# Mutations in a minibinder against an actinomycete xylanase

The target was endo-1,4-beta-xylanase from Actinomycetes, possibly a single domain of the enzyme.

Target sequence: GKIYAWDVVNEAYADGNSGGRRSSNLQSTGNDWIEVAFRTARAADPAAKLCYNDYNIDNWTWAKTQGVYNMVKDFKARGVPIDCVGLQSHFNSGSAYNANYRTTISSFAALGVDVQITELDVQGASATTYANIVNDCLAVPRCAGITVWGVRDQDSWRSGDTPLLFSG

Starting minibinder sequence: MSERERAERLRRFLASILEELAKNEDVEIQSPIQRGRFRDGRIYFVASVKRRIDDGEILPKYIIVYDDDGAIILRIIPLDDPEARRLN

This is the structural model for those sequences.
């Protein structure tokens, strides 16, 4: 059978310096809803690859990246089922492709999850920039792939939830 | 855009990536670009590479590109991945 990858939770962390969760109806119930979502998804479909997906978690030095990293580290330590982290990788002047990208990929991978680059969009990109991103993924054994978006209309990537099993 | 034009865009995208990757001494391009089709008829292009990582290990990979609903999908999979057997 074919292995399916599901974005169990998407965009649950807040931009800025807190490293914390963004506000949502689910987050208002407390901090454990993400863990419950992953456990529920594993129970519902044991064959599915379960992923956490987010943007602005591409730079190792950012608080948001560290927040997600620490959550995934905690999940792995406590046996919460999670198989992959998706880096949306929307690069622009305010969130640029950066020298820490490979470190971000390798650090997540070291926790025992696959890393996928899920929505790659590089404002003003050259072939060199795309090749650098591919090379960063090639350098990490558990970097599992890249989806390249290009410029798309705003309904498909920017306004909260995509159709997910357990989105906030 | 015709299927031929979409296929040529994909091939050129992969070719541009491989050309840039070949400048990196840790990357060796192992095959020419090859064309194929998935069971659903979508055209893909693939090349194999070897990448030396920081500990000196050499990782053989396929780089696969195809169009999915207007997005270019670029996949990087190990040569021994079960999915890779379906490319030939």
């Amino acid at each position: 059978g074919k292995i399916y990858a599901w974005d169990v939770v998407n965009e649950a962390y807040a931009d800025g310096n807190s490293g914390g969760r963004r506000s949502s109806n689910l987050q208002s119930t407390g901090n454990d809803w993400i863990e419950v979502a992953f456990r529920t998804a594993r129970a519902a479909d044991p064959a599915a690859k379960l992923c956490y997906n987010d943007y602005n978690i591409d730079n190792w030095t950012w608080a948001k990246t560290q927040g997600v990293y620490n959550m995934v580290k905690d999940f792995k330590a406590r046996g919460v089922p999670i198989d992959c982290v998706g880096l949306q990788s929307h690069f622009n002047s305010g969130s640029a492709y950066n020298a820490n990208y490979r470190t971000t990929i390798s650090s997540f991978a070291a926790l025992g999850v696959d890393v996928q680059i899920t929505e790659l969009d590089v404002q003003g990109a050259s072939a060199t920039t795309y090749a650098n991103i591919v090379n960063d993924c090639l350098a990490v054994p558990r970097c599992a792939g890249i989806t390249v978006w290009g410029v798309r209309d705003q309904d498909s990537w920017r306004s909260g939830d995509t159709p997910l099993l357990f989105s906030g | 855009m015709s299927e031929r034009e979409r296929a040529e865009r994909l091939r050129r995208f992969l070719a541009s990536i491989l050309e840039e990757l070949a400048k990196n001494e840790d990357v060796e391009i192992q095959s020419p670009i090859q064309r194929g089709r998935f069971r659903d008829g979508r055209i893909y292009f693939v090349a194999s590479v070897k990448r030396r990582i920081d500990d000196g290990e050499i990782l053989p990979k396929y780089i696969i590109v195809y169009d999915d609903d207007g997005a270019i999908i670029l996949r990087i999979i190990p040569l021994d991945d079960p999915e890779a057997r379906r490319l030939n």

All structures and changes in binding described here were predicted by computation, and none was measured.

Variant 1. p.Ile17Val/p.Ile72Asn was predicted to bind worse than the starting design, which remained the reference. In the binder's first helix, Ile17 had lain against target Tyr130, Ala131 and Val134; valine, a carbon shorter, reached only Val134. Asn72, in the binder's fifth strand, kept the main-chain hydrogen bond to target Val148 and added contacts with Leu165 and Phe166. Thinner hydrophobic packing at position 17 may have been the cost, although the two mutations were not separated.

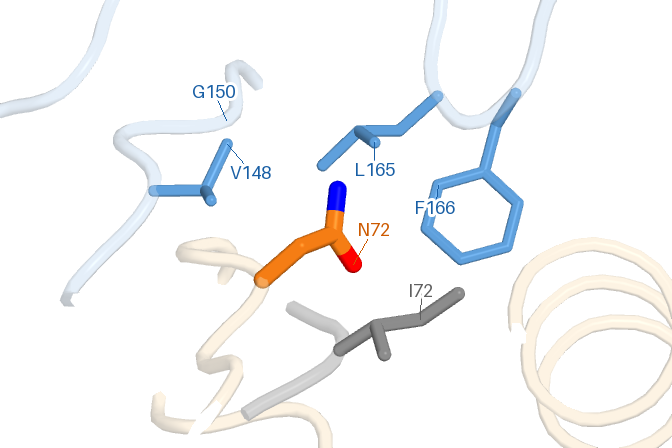
The binder's p.Ile72Asn site near target Val148, Leu165 and Phe166, with the old side chain in gray, the new one in orange and target residues in blue. Each close-up shows one of several predicted models, with close polar atoms joined by dashes; the text follows the consensus of the predictions, so the two can differ.

Variant 2. With p.Val27Ile/p.Leu74Glu, the modelled interface deteriorated sharply. Leu74, in the fifth strand, had touched target Val134 and Ile146 and shared a backbone hydrogen bond with the latter. Glutamate held no lasting contact, and the binder moved on the target, perhaps because a carboxylate is costly to bury against nonpolar side chains. Position 27, in the first strand, stayed peripheral, with isoleucine just grazing target Asn135 and Leu138.

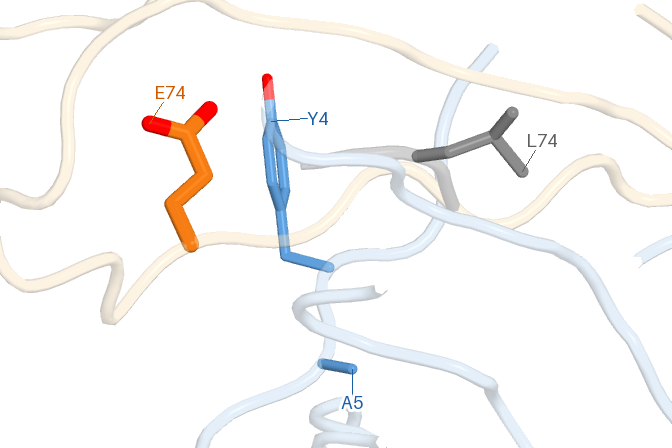
The p.Leu74Glu site with target Tyr4 and Ala5, the old binder superimposed on the new pose.

Variant 3. p.Asn24Val/p.Ile73Lys left predicted binding essentially unchanged, and the reference was retained. In a binder loop, Val24 rested against target Asn135, which the asparagine had only brushed. Lys73, in the fifth strand, met target Thr147 just as isoleucine had, probably because lysine's aliphatic stem can supply a similar surface.

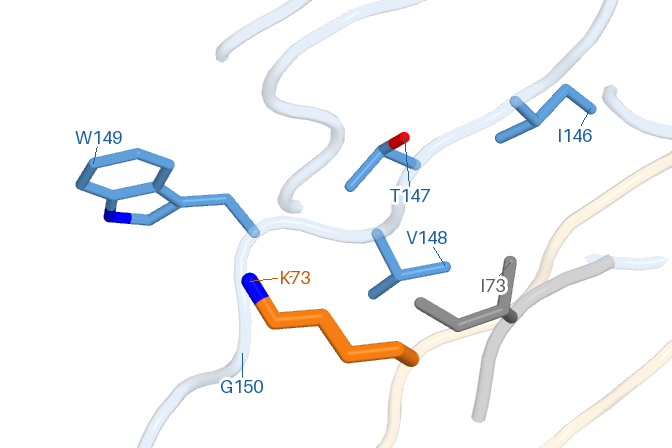
The p.Ile73Lys site beside the target stretch from Ile146 to Gly150.

Variant 4. By the model, p.Arg51Asp/p.Ala71Gln was much less likely to bind. Arg51, in the binder's third strand, had hydrogen-bonded to target Asn135 and lain across Leu138 and Ala139, despite the like charge of target Arg102 nearby. Aspartate kept only Leu138, and neighboring binder residues Val49 and Ile53 also lost contacts. Gln71, in the fifth strand, reached target Trp149. Arginine's reach and hydrogen bond seemed to be worth more than relief from charge repulsion.

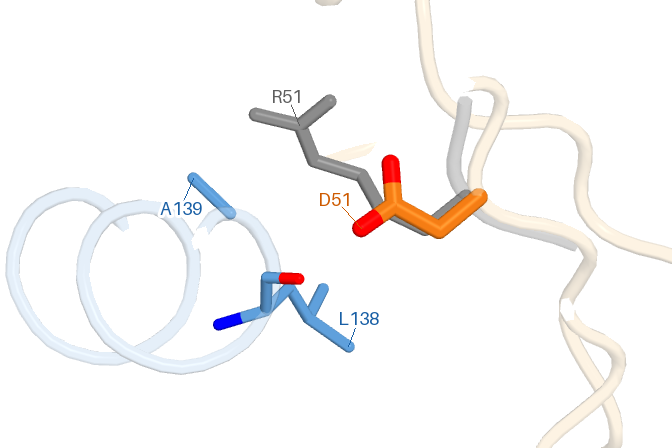
The p.Arg51Asp site with target Leu138 and Ala139, the old binder overlaid on the new pose.

Variant 5. p.Arg51Leu/p.Ile76Thr was also predicted to bind far worse. Leu51 preserved the contacts with target Leu138 and Ala139 but could not hydrogen-bond to Asn135. In the fifth strand, Ile76 had sat against target Cys137 and Leu138; threonine gave up Cys137 and bonded to the backbone of Cys143. Binder Phe13 also left target Tyr130 for Leu165. Either the missing Asn135 bond or a smaller, polar residue at the largely nonpolar site of residue 76 could have been responsible.

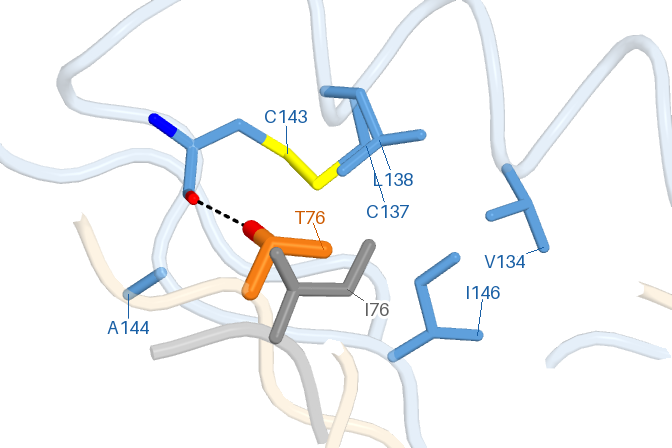
The p.Ile76Thr site among target Val134, Cys137, Leu138, Cys143, Ala144 and Ile146.

Variant 6. The modelled interface deteriorated with p.Arg51Thr/p.Ile73Lys. Thr51 touched target Leu138 alone, losing Asn135 and Ala139, while Lys73 still met Thr147. Binder Phe13 and Leu74 came away from target Tyr130 and Val134, respectively. Since Lys73 had been tolerated in variant 3, suspicion fell mainly on the loss of the arginine.

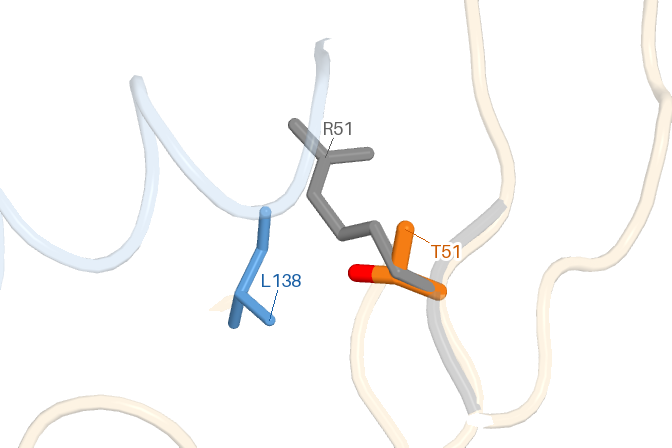
The p.Arg51Thr site next to target Leu138, with the old binder fitted onto the new pose.

Variant 7. p.Ala71Lys/p.Leu74Ala was, by the model, about as likely to bind as the reference, which stayed in place. Ala74 shed leucine's side-chain contacts with target Val134 and Ile146 but kept the backbone hydrogen bond to Ile146. Lys71 reached target Trp149, and binder Arg9 picked up target Phe166. These gains may have offset a loss, but the contrast with Glu74 suggested that strand pairing mattered more here than side-chain bulk.

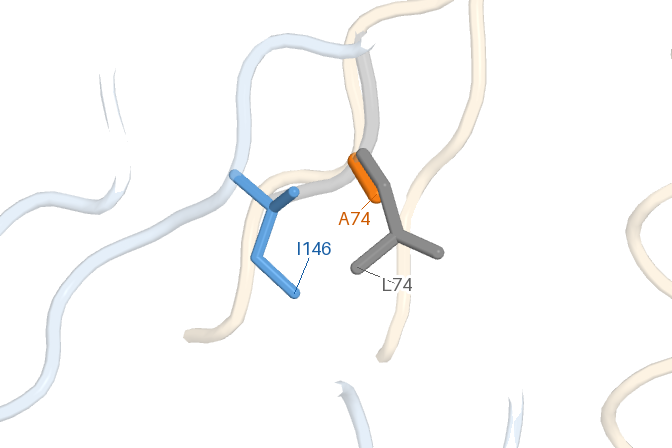
The p.Leu74Ala site opposite target Ile146, with the old binder superimposed on the new pose.

Variant 8. Predicted binding was worse for p.Phe13Tyr/p.Leu74Ile. In the first helix, Phe13 had rested on target Tyr130, a contact that became marginal with tyrosine. Ile74 kept the backbone bond to target Ile146, but its side chain now met Val148 instead of Val134 and Ile146. Given that alanine had been accepted at 74, the new hydroxyl at 13 was a plausible cause, though isoleucine's branching could also have contributed.

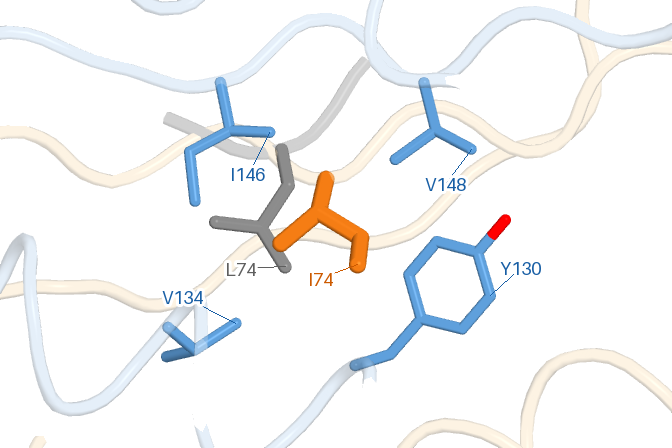
The p.Leu74Ile site with target Tyr130, Val134, Ile146 and Val148.

Variant 9. p.Phe13Tyr/p.Glu20Asp made the binder far less likely to bind, by the model. Tyr13 lay against target Leu165 and Phe166 rather than Tyr130, which binder Ile17 also released. Further along the helix, Glu20 had covered target Ala127, Thr128 and Ala131 and hydrogen-bonded to Thr128. The shorter aspartate bonded to that residue's backbone and missed Ala127. Together the mutations appeared to loosen the fit between the binder and target helices.

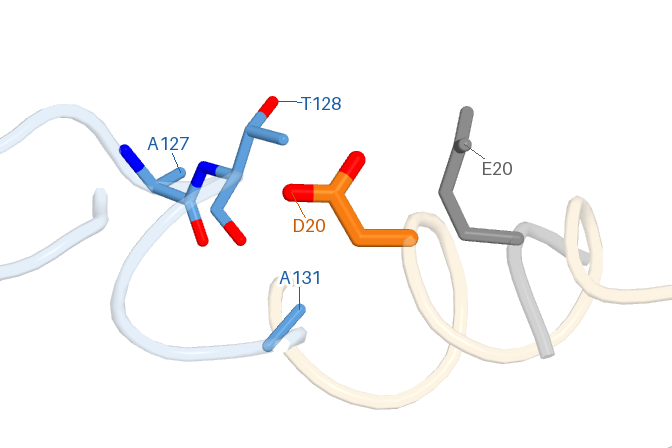
The p.Glu20Asp site facing target Ala127, Thr128 and Ala131.

Variant 10. A large deterioration of the modelled interface followed p.Ile63Thr/p.Ile72Ser. Ile63, in the fourth strand, had leaned on target Leu138, whereas threonine found no consistent partner. Ser72 lost the backbone bond to target Val148, only skimming it and Gly150, and the binder settled differently. Asn72 had kept that bond, so polarity at 72 was not enough to explain its loss; weaker hydrophobic support at 63 may have shared in it.

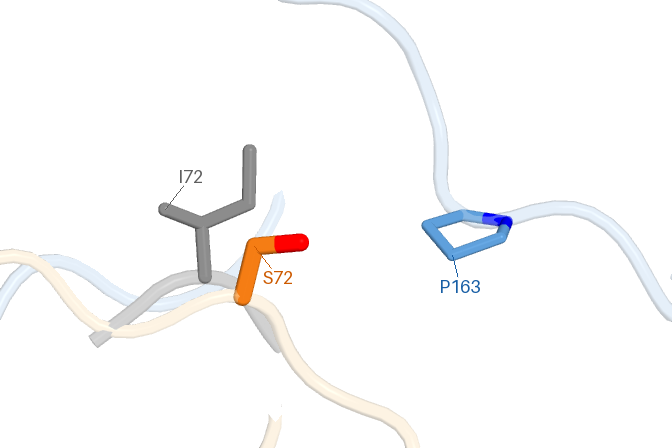
The p.Ile72Ser site with target Pro163, the old binder overlaid on the new pose.

Variant 11. p.Leu59Phe/p.Ile76Arg was predicted to bind much worse. Phe59, in the fourth strand, touched target Pro141 as leucine had. Arg76 hydrogen-bonded to the backbone of target Cys137, Val140, Pro141 and Cys143, but gave up isoleucine's nonpolar contacts with Cys137 and Leu138; binder Val49 lost Leu138 as well. The new bonds may not have repaid the cost of removing a charged group from water.

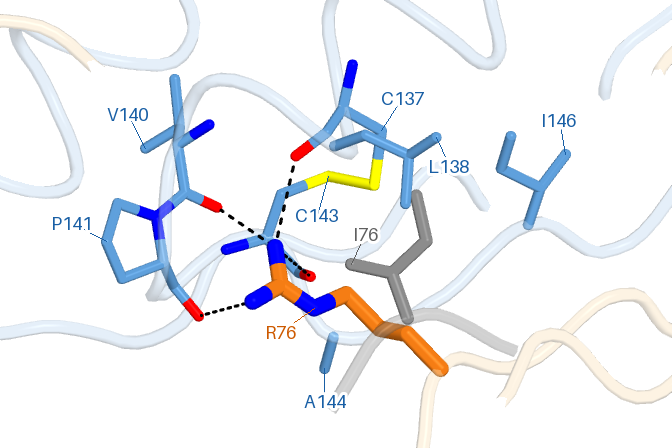
The p.Ile76Arg site with target Cys137, Leu138, Val140, Pro141, Cys143, Ala144 and Ile146.

Variant 12. With p.Lys61Ile/p.Ile73Phe, binding became far less likely by the model. In the reference, Lys61 of the fourth strand had contacted target Leu138, and Ile73 had contacted Thr147. The variant could not be placed reliably on the target, so there were no new contacts from which to explain the result.

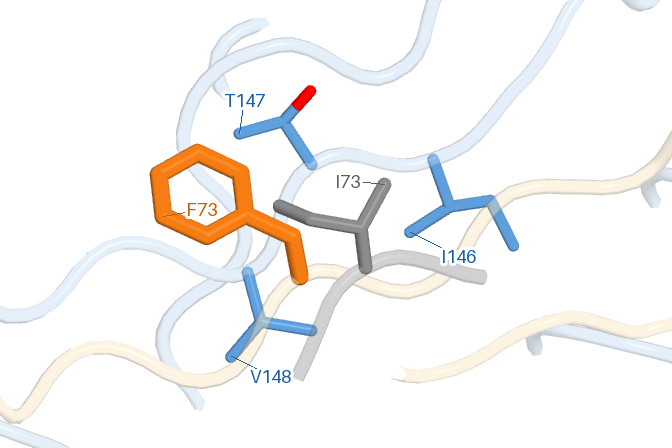
The p.Ile73Phe site with target Ile146, Thr147 and Val148.

Variant 13. p.Phe13Ser/p.Ile73Val was predicted to bind worse. Ser13 touched target Leu165 instead of Tyr130, and Val73 made only glancing contact with Ile146 and Thr147. Binder Ile17 lost target Tyr130 and Ala131, and Leu74 lost Val134. As with tyrosine, replacing Phe13 coincided with a poorer hold on Tyr130, suggesting that the plain aromatic ring helped seat the helix.

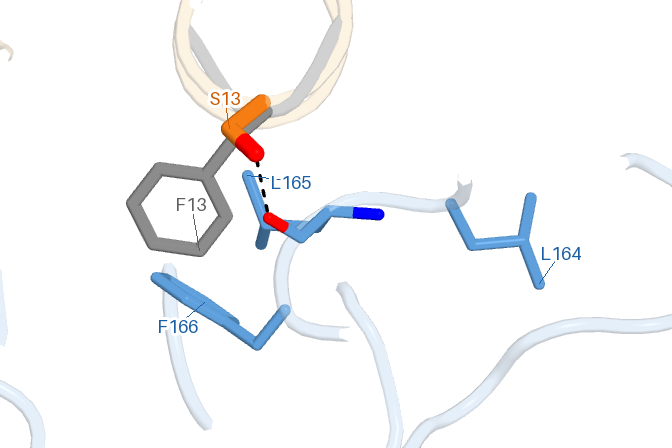
The p.Phe13Ser site near target Leu164, Leu165 and Phe166, with the old binder fitted onto the new pose.

Variant 14. The modelled interface deteriorated greatly with p.Glu20Leu/p.Arg51Gln. Leu20 still covered target Ala127 and Ala131 but no longer engaged Thr128. Gln51, although able to donate hydrogen bonds, missed target Asn135 and retained only Leu138. Binder Ile17 also lost target Tyr130, while Val49 and Lys61 lost Leu138. Both ends of this target helix thus seemed more loosely held.

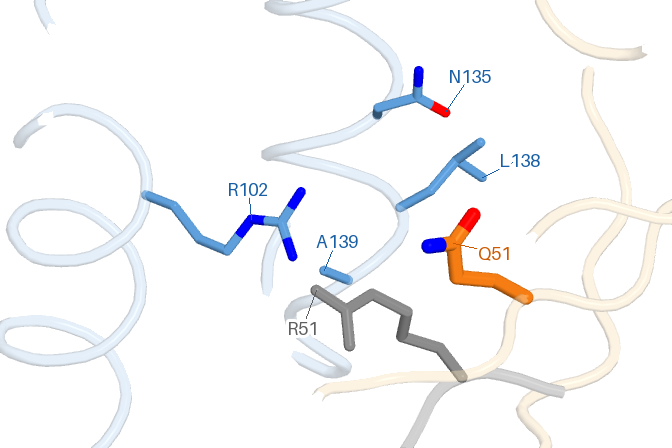
The p.Arg51Gln site with target Arg102, Asn135, Leu138 and Ala139.

Variant 15. p.Arg42Thr/p.Ile76Phe was predicted to bind better and became the new reference. Phe76 kept isoleucine's contacts with target Cys137 and Leu138, extended to Val134, Gly145 and Ile146, and formed a backbone hydrogen bond with Ala144. In the third strand, Thr42 touched and hydrogen-bonded to target Lys2, where arginine had held no stable contact. Binder Lys61 and Leu74 released target Leu138 and Val134, respectively. A large nonpolar ring probably filled the space between the target's helix and strand better than isoleucine, threonine or arginine, although Thr42 may have shared the credit.

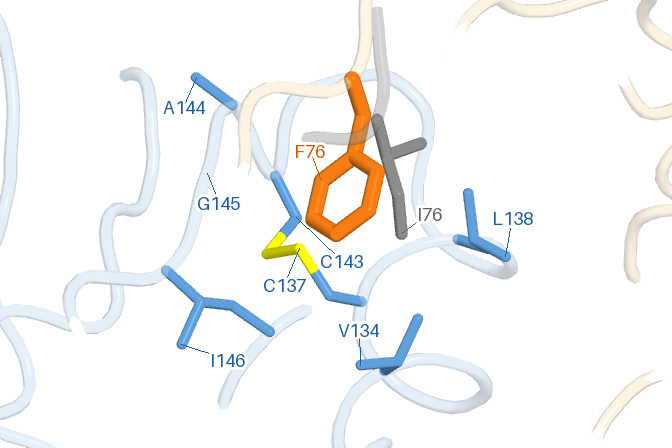
The p.Ile76Phe site among target Val134, Cys137, Leu138 and Cys143 through Ile146.

Variant 16. Against the new reference, p.Arg12Asn/p.Arg51Met was less likely to bind, by the model, and was not kept. Asn12, in the first helix, lost arginine's faint contacts with target Leu165 and Phe166. Met51 covered target Leu138 and Ala139 but lacked the hydrogen bond to Asn135, and a new bond from binder Asn24 to that residue did not rescue the variant. A long nonpolar chain was apparently only part of what Arg51 provided.

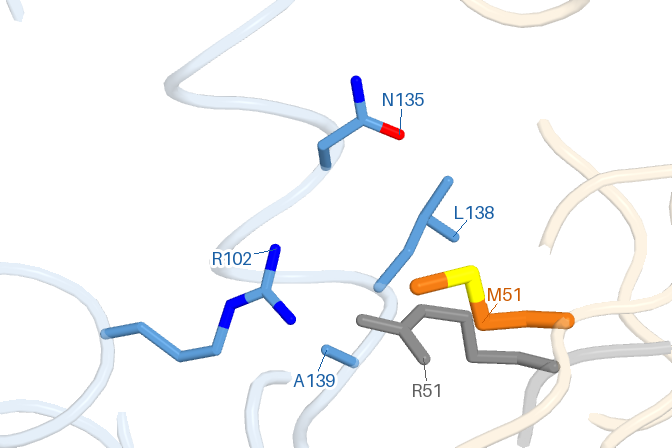
The p.Arg51Met site with target Arg102, Asn135, Leu138 and Ala139.

Variant 17. The modelled interface improved with p.Ser16Pro/p.Leu59Tyr, and both mutations were carried forward. In the first helix, Ser16 had only brushed target Ala127, Leu164 and Leu165, whereas proline sat against Trp157. Tyr59 kept the contact with target Pro141, which binder Lys61 now joined, while Glu20 lost its hydrogen bond to Thr128. Proline often strains a helix, but it also stacks well against aromatic rings, and both new pairings could have benefited from this. Neither mutation was tested alone.

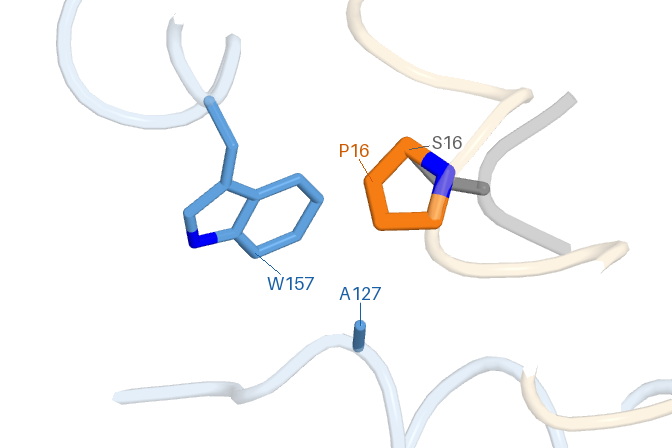
The p.Ser16Pro site with target Ala127 and Trp157, the old binder superimposed on the new pose.

The best design overall was therefore p.Ser16Pro/p.Arg42Thr/p.Leu59Tyr/p.Ile76Phe, which had a confidently modelled interface and was predicted to bind far better than the starting design.

Final sequence: MSERERAERLRRFLAPILEELAKNEDVEIQSPIQRGRFRDGTIYFVASVKRRIDDGEIYPKYIIVYDDDGAIILRFIPLDDPEARRLN

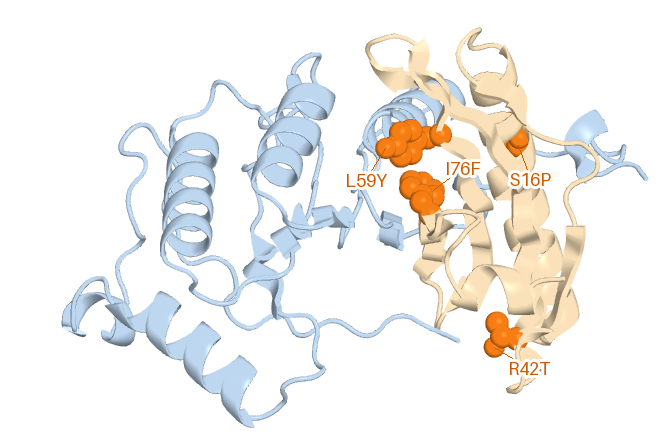
The whole final complex, with the target in pale blue, the binder in pale orange and side chains differing from the start as orange spheres.

For this target, the predictions favored a binder that covered the helix from Ala127 to Ala139 and paired with the neighboring strand. Binder residues 72, 74 and 76 supplied backbone hydrogen bonds to target Val148, Ile146 and Ala144. Position 76 did best with a large nonpolar ring, 74 accepted leucine or alanine, and 73 tolerated isoleucine or lysine. Along the target helix, the preferred binder residues were Phe13 and Ile17 at Tyr130, Glu20 over Ala127 and Ala131, and the hydrophobic Leu21 and Ile63 at Leu138. Arg51, long enough to cross target Leu138 and Ala139 and able to bond to Asn135, outperformed every variant that replaced it, despite target Arg102.

At the margins, the predictions favored ring contacts, with binder Pro16 on target Trp157 and Tyr59 on Pro141. The final model also showed a salt bridge from binder Arg9 to target Asp153, and binder Ile29, Ile33 and Phe45 covering target Leu165 and Phe166, though these positions were never mutated. Designs fared worse in the model with a charge at 74, a polar or charged residue at 76, a hydroxyl-bearing residue at 13 or 63, or a shorter side chain at 17 or 20. Because mutations always came in pairs, each of these preferences remained an inference.